The target is gluconokinase from Pseudomonadota.

Target sequence: MAKALQLIVMGVSGCGKSTVAEALAKHFGYPYLEGDSYHSIANIDKMRRGQPLNDDDRQGWLETLNSLLKKQTGGVVLSCSALKPLYRTILCDGISNPVFVYLKGDFDTILTRLQTREGHFFQGQAMLQSQFDTLIEPTGNNVITVDIRLSISEIVTQVAKELSKR

Starting binder sequence: MLKLSKEDVGDIVDDFIAMYYDLRDLIKEGASEERIERERRYLREFLREQIAVLRRAEGVDWLREYFEAVLASL

Here is the predicted structure of the unmutated complex.
Amino acid sequence: MAKALQLIVMGVSGCGKSTVAEALAKHFGYPYLEGDSYHSIANIDKMRRGQPLNDDDRQGWLETLNSLLKKQTGGVVLSCSALKPLYRTILCDGISNPVFVYLKGDFDTILTRLQTREGHFFQGQAMLQSQFDTLIEPTGNNVITVDIRLSISEIVTQVAKELSKR
Amino acid sequence: MLKLSKEDVGDIVDDFIAMYYDLRDLIKEGASEERIERERRYLREFLREQIAVLRRAEGVDWLREYFEAVLASL
Repeated sequence: MAKALQLIVMGVSGCGKSTVAEALAKHFGYPYLEGDSYHSIANIDKMRRGQPLNDDDRQGWLETLNSLLKKQTGGVVLSCSALKPLYRTILCDGISNPVFVYLKGDFDTILTRLQTREGHFFQGQAMLQSQFDTLIEPTGNNVITVDIRLSISEIVTQVAKELSKR
Repeated sequence: MLKLSKEDVGDIVDDFIAMYYDLRDLIKEGASEERIERERRYLREFLREQIAVLRRAEGVDWLREYFEAVLASL
């Protein structure tokens, strides 16, 4: 029997995480979870009230995502930046078949995508510099690295092929 | 005046939160002054960009004011 998988599509902002994650979810017949939106919902409420954010707010986010992954025993695709090894460890705690799909692109490619989208009033350079400085690229047997310059269909084909070898 | 979708606001907030906690982590971990100041400069630049956009947008004074307060504290 093929094992149900927990796929975590990760990368810096602007790399296409949501689009790839939705396509993979469709391909496998898995639910799709948008992980970064859980981060902002709770924090928006505090910010609207003028309240500072604290470390408990961040910790709760990762634990929430881990809980959601655990509930999806039939398979799931999660999109999440997951730029640091500690974040990836917390996300996978108690998960039997985690696989990271790392969307790799160079700074200039991703910056161009950010700047040619709707909202070109946002230049994005400082944010993207921060994310690249923060990123510690995932490695290991449970990581599939894909080039973001590939089409969505090419990425899905590559990921499905890599998963079939495991 | 710009109309920002709920998703646009969420994306701005997500980017801010990521940078904000990265800076806090660097300070708490005792990273070099150079690395801390580099992240602080990124956050200042991001905040200035977003404040300029938010001044032209409807219904987001709460976010602009929040960003202005954070920028002043940096």

All structures and binding changes described here are computational predictions, not experimental observations.

## Mutant 1

In the Y42Q+V53Y+W62V mutant, predicted recognition of the target is far poorer. The binder's Trp62 lies against target Ile44, Met47 and Arg48, whereas valine reaches only Arg48. Gln42 keeps a hydrogen bond to target Asp133 but no longer packs against it, and Tyr53 trades target Phe122 for Gly119. Lost hydrophobic contact is a likely cause, though no single change can be blamed.

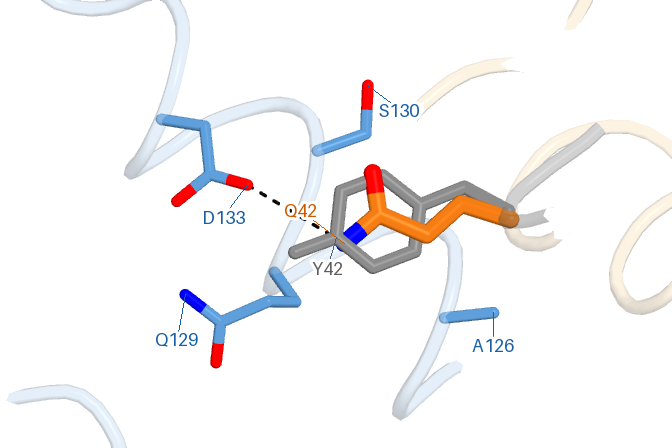
Y42Q beside target Ala126, Gln129, Ser130 and Asp133, with the old side chain gray, the new one orange and target residues blue. Each close-up shows one of several predicted models, with close polar atoms joined by dashes; the text counts only contacts that most of the models share.

## Mutant 2

The modelled affinity of the D11E+D14S+A18L mutant increases. On the binder's first helix, Asp11 has no stable partner, but the longer glutamate forms a salt bridge with target Arg117. Ser14 gives up the aspartate's hydrogen bond to target Ser40 and removes a negative charge near target Asp36, while Leu18 only grazes the target. Better charge matching may explain the gain. This mutant becomes the parent sequence.

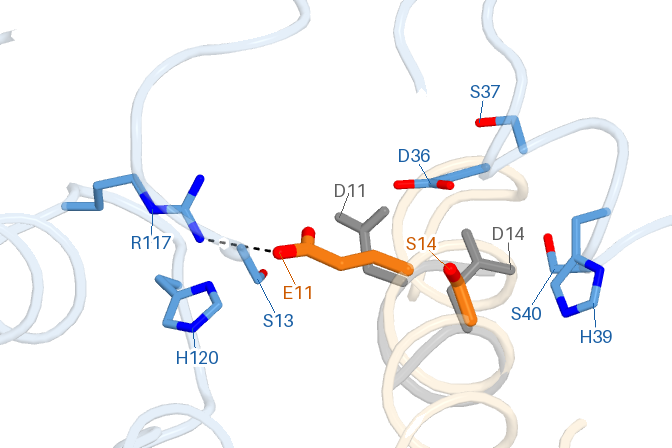
D11E and D14S near target Asp36, His39, Ser40 and Arg117.

## Mutant 3

With Y20F+F46L in place, the binder is expected to bind less well. Its Tyr20 rests on target Leu53, which phenylalanine scarcely reaches. On the second helix, replacing Phe46 with leucine exchanges contact with target Met127 for Phe122. Both residues become smaller and may fill the interface less snugly.

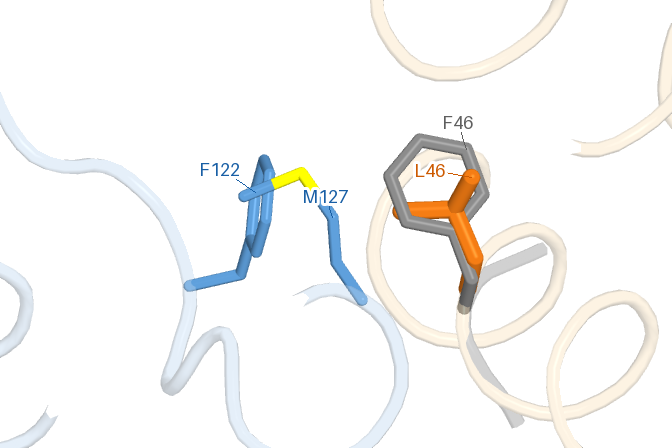
F46L with target Phe122 and Met127.

## Mutant 4

The calculations indicate that D15N+D22T favors complex formation. Like the aspartate, binder Asn15 hydrogen-bonds to target Ser13 and lies against Met127. Thr22 retains packing with target Thr134 but loses the hydrogen bond. The explanation may lie elsewhere, since binder Asp25 gains a hydrogen bond to target Tyr87 and binder Glu29 a salt bridge with target Lys84. Both changes enter the parent sequence.

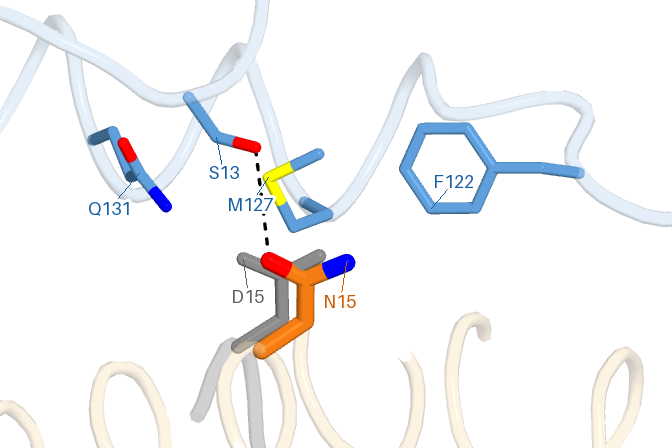
D15N among target Ser13, Phe122, Met127 and Gln131.

## Mutant 5

For M19F+Q50E, the predicted binding outlook is strongly negative. Binder Phe19 meets the same target residues as methionine, Met127 and Ser130, and position 50 stays in marginal contact around target Phe122. These contacts do not explain the loss, although a rigid ring may fit poorly, or a carboxylate may be unwelcome beside aromatic side chains.

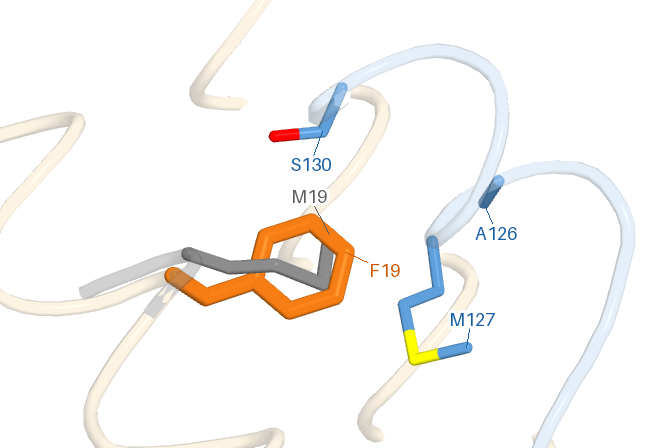
M19F beside target Ala126, Met127 and Ser130.

## Mutant 6

In the L2A+I17V+T22V mutant, modelled recognition remains essentially intact. Binder Val17 preserves the isoleucine's contacts with target His39, Asn43 and Leu53, and Val22 still meets target Thr134, suggesting that the threonine hydroxyl is dispensable. Ala2 loses only a faint contact with target Phe121. The parent sequence is retained.

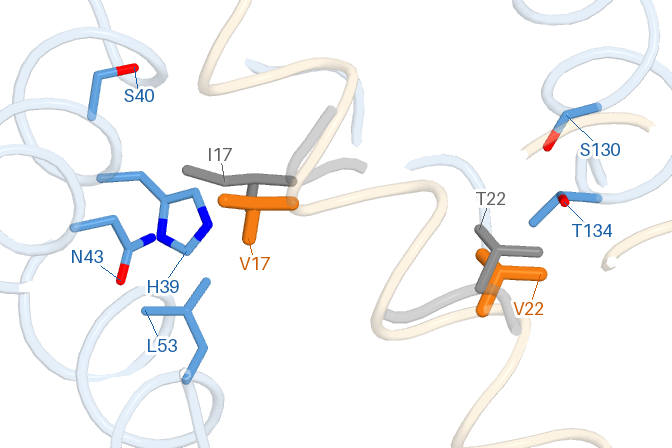
I17V and T22V with target His39, Asn43, Leu53 and Thr134.

## Mutant 7

The predicted affinity of F16M+Y20L is maintained, without displacing the parent sequence. Binder Met16 makes less contact with target Met47 than phenylalanine does, and Leu20 loses the tyrosine's packing and backbone hydrogen bond with target Leu53. New hydrogen bonds, from binder Arg24 to that backbone and binder Ser14 to target Asp36, may compensate. Tyr20 thus appears replaceable, which casts some suspicion on F46L in mutant 3.

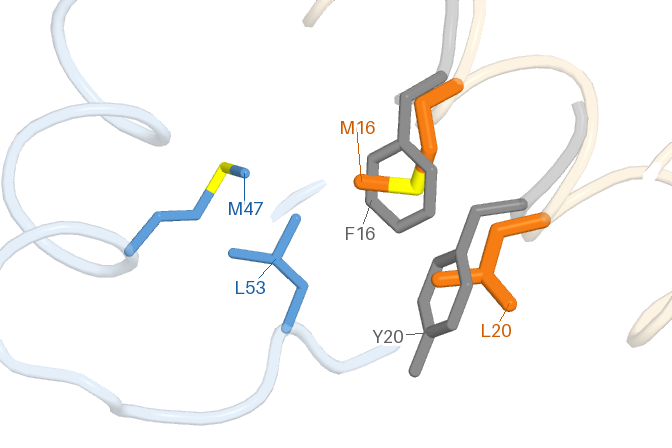
F16M and Y20L beside target Met47 and Leu53.

## Mutant 8

With I17E+E39Q+Y42R, the model suggests weaker binding. Binder Glu17 adds hydrogen bonds to target His39 and Asn43, Gln39 preserves the bond to target Ser130, and Arg42 replaces the tyrosine's hydrogen bond and packing at target Asp133 with a salt bridge. The new polar contacts may not repay the cost of stripping water from two charged groups.

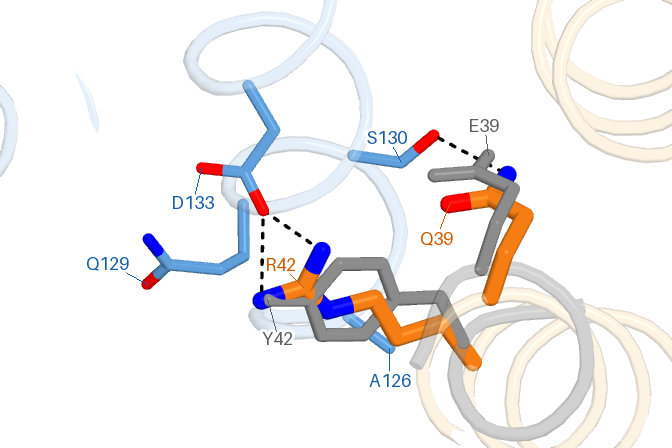
Y42R and E39Q near target Ala126, Gln129, Ser130 and Asp133.

## Mutant 9

The calculations indicate that Y21N+D25Y disfavors complex formation. Binder Tyr21 spans target His39, Asn54 and Arg58 and hydrogen-bonds to the Asn54 backbone, but the shorter asparagine retains only Arg58. Tyr25 forfeits the aspartate's salt bridges with target Arg58 and Lys84 and its hydrogen bond to Tyr87. Either loss could contribute.

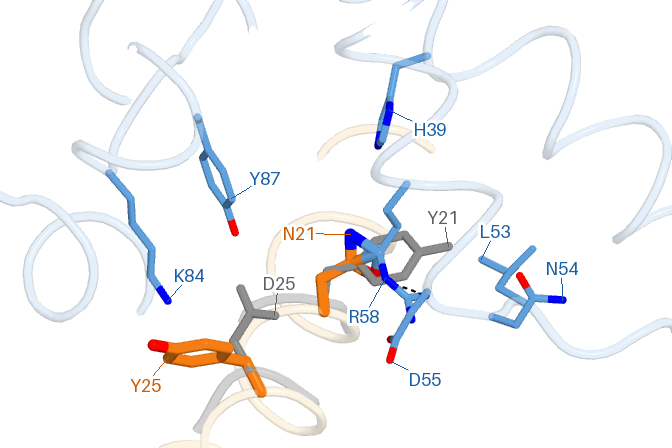
Y21N and D25Y with target His39, Asn54, Arg58, Lys84 and Tyr87.

## Mutant 10

The computed outlook for T22E+Y42W is neutral, so the parent sequence stands. Binder Trp42 covers the same target residues as tyrosine, Ala126, Gln129, Ser130 and Asp133, without the hydrogen bond. Glu22 forms a salt bridge with target Lys84 while binder Glu29 loses its own, which may amount to an even exchange.

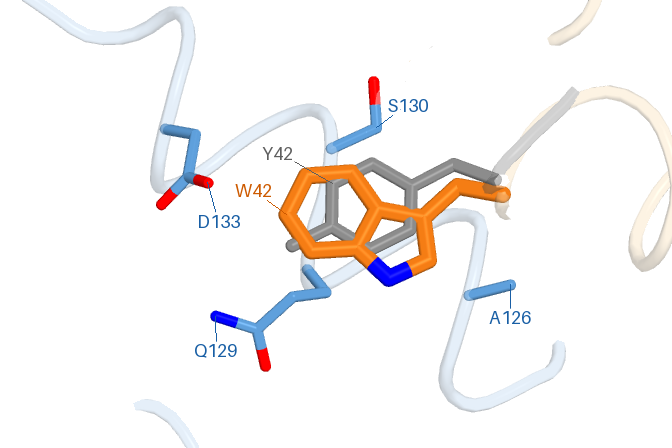
Y42W against target Ala126, Gln129, Ser130 and Asp133.

## Mutant 11

In the I17L+E39S+E45V mutant, predicted recognition is about the same, and nothing is carried forward. Binder Leu17 leaves target His39, Asn43 and Leu53 for Trp61. Ser39 loses the glutamate's hydrogen bond to target Ser130, while Val45 maintains contact with target Ala126. Neither glutamate seems essential in this combination.

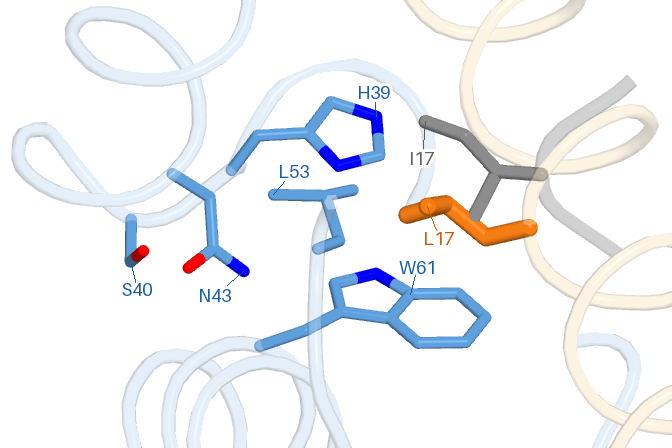
I17L among target His39, Asn43, Leu53 and Trp61.

## Mutant 12

The modelled affinity of R35H+E45D decreases. On the binder's second helix, His35 loses the arginine's light contacts with target Ser130, Asp133 and Thr134, and the shorter Asp45 hardly reaches target Ala126. Binder Glu39 now sits close to target Asp133, so the arginine may have been offsetting repulsion between acidic groups.

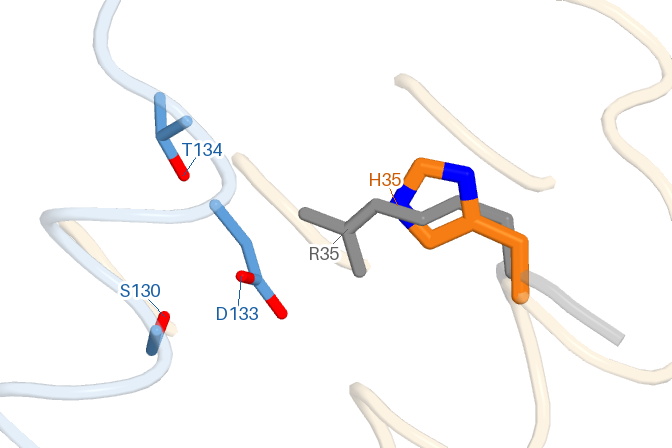
R35H near target Ser130, Asp133 and Thr134.

## Mutant 13

With I17F+D25G, the binder is expected to bind about as well as the parent sequence, which is kept. Its Phe17 leaves target Leu53 but retains His39 and Asn43 and adds Arg58 and Trp61. Gly25 abolishes the salt bridges to target Arg58 and Lys84. Broader aromatic packing may balance that loss, or the bridges may contribute little.

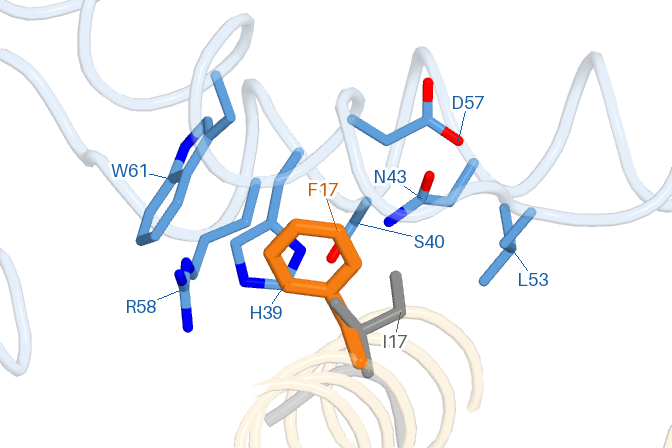
I17F with target His39, Asn43, Leu53, Arg58 and Trp61.

## Mutant 14

The calculations indicate that I17W+Y42F favors complex formation. Binder Trp17 abandons the isoleucine's partners, nestles against target Arg58, Trp61, Leu62 and Tyr87, and hydrogen-bonds to the Arg58 backbone. Binder Ser14 gains hydrogen bonds to target Asp36 and His39. Phe42 loses target Asp133 but still covers Ala126, Gln129 and Ser130. The indole, offering both a broad nonpolar face and a hydrogen-bond donor, is the likelier source of the gain, although it is never tested alone. This mutant becomes the parent sequence.

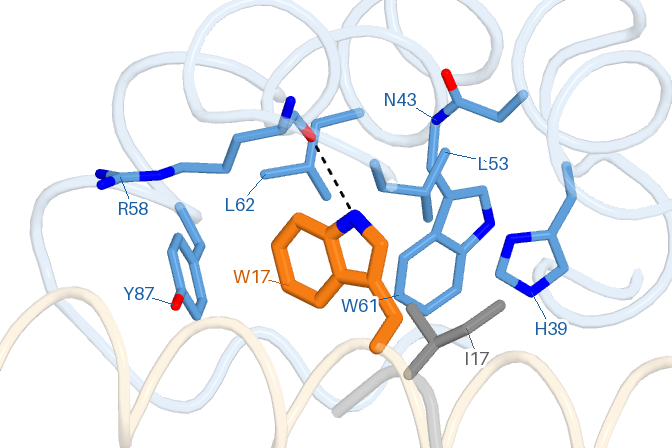
I17W among target Arg58, Trp61, Leu62 and Tyr87.

## Mutant 15

For I12L+N15S, the predicted binding outlook is negative. Binder Ile12 contacts target Phe122, whereas leucine meets Phe121 and Gln123. Ser15 hydrogen-bonds to target Gln123 but surrenders the asparagine's bond to Gln131 and its packing with Met127. This part of the first helix may depend on side-chain shape as well as polarity.

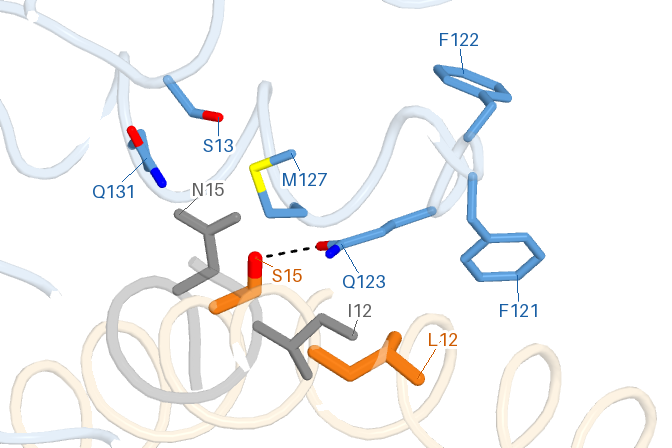
I12L and N15S near target Phe121, Phe122, Gln123, Met127 and Gln131.

## Mutant 16

In the Y66M+F67W mutant, modelled recognition is poorer. On the binder's third helix, Tyr66 lies against target Met47, Gly50 and Pro52 and hydrogen-bonds to the Leu53 backbone. Methionine, lacking both ring and hydroxyl, instead meets target Ile44, Asp45 and Arg48. Trp67 contacts target Ile44, where phenylalanine only brushes Met47. These new contacts apparently cannot replace the tyrosine's hold on the target loop.

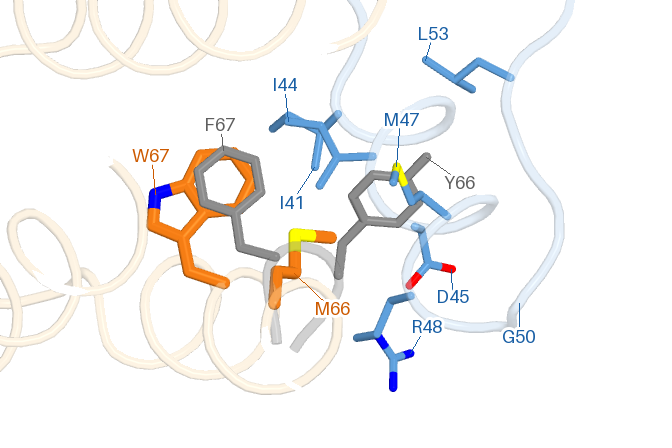
Y66M and F67W with target Ile44, Met47, Arg48, Gly50 and Leu53.

## What the predictions favor

The best design is mutant 14, which carries D11E+D14S+D15N+I17W+A18L+D22T+Y42F and is predicted to bind far better than the starting binder.

Final sequence: MLKLSKEDVGEIVSNFWLMYYTLRDLIKEGASEERIERERRFLREFLREQIAVLRRAEGVDWLREYFEAVLASL

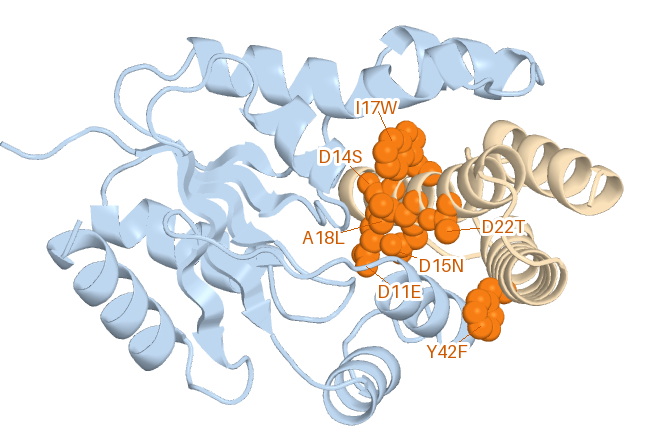
The final complex, with the target pale blue, the binder pale orange and side chains that differ from the start as orange spheres.

Because every mutant combines changes, preferences at single positions remain inferences. The predictions favor large aromatic side chains on the binder: Trp17 against target Trp61, Leu62 and Tyr87; Tyr21 against Asn54 and Arg58; Trp62 and Tyr66 around Met47; and Phe46 against Met127. At binder position 42, phenylalanine, tyrosine and tryptophan all appear acceptable over target Ala126, Gln129 and Ser130. Binder Ile12, Met19 and Val53 supply nonpolar packing along the target stretch from Phe121 to Ser130.

Among the binder's polar positions, the model favors glutamate at 11 opposite target Arg117, and neutral hydrogen-bonding residues at 14 and 15, facing target Asp36 and Gln131 respectively. Position 22 tolerates several side chains, and the salt bridges of Asp25 can be lost in at least one combination.

The combinations to avoid are those that shrink the aromatic residues at binder positions 21, 46, 62 or 66, place charges at 17 and 42, pair Phe19 with Glu50 or Leu12 with Ser15, or shorten both Arg35 and Glu45. Overall, the predictions favor well-fitted aromatic and nonpolar packing supported by selected polar contacts, and an added hydrogen bond or salt bridge does not ensure an improvement.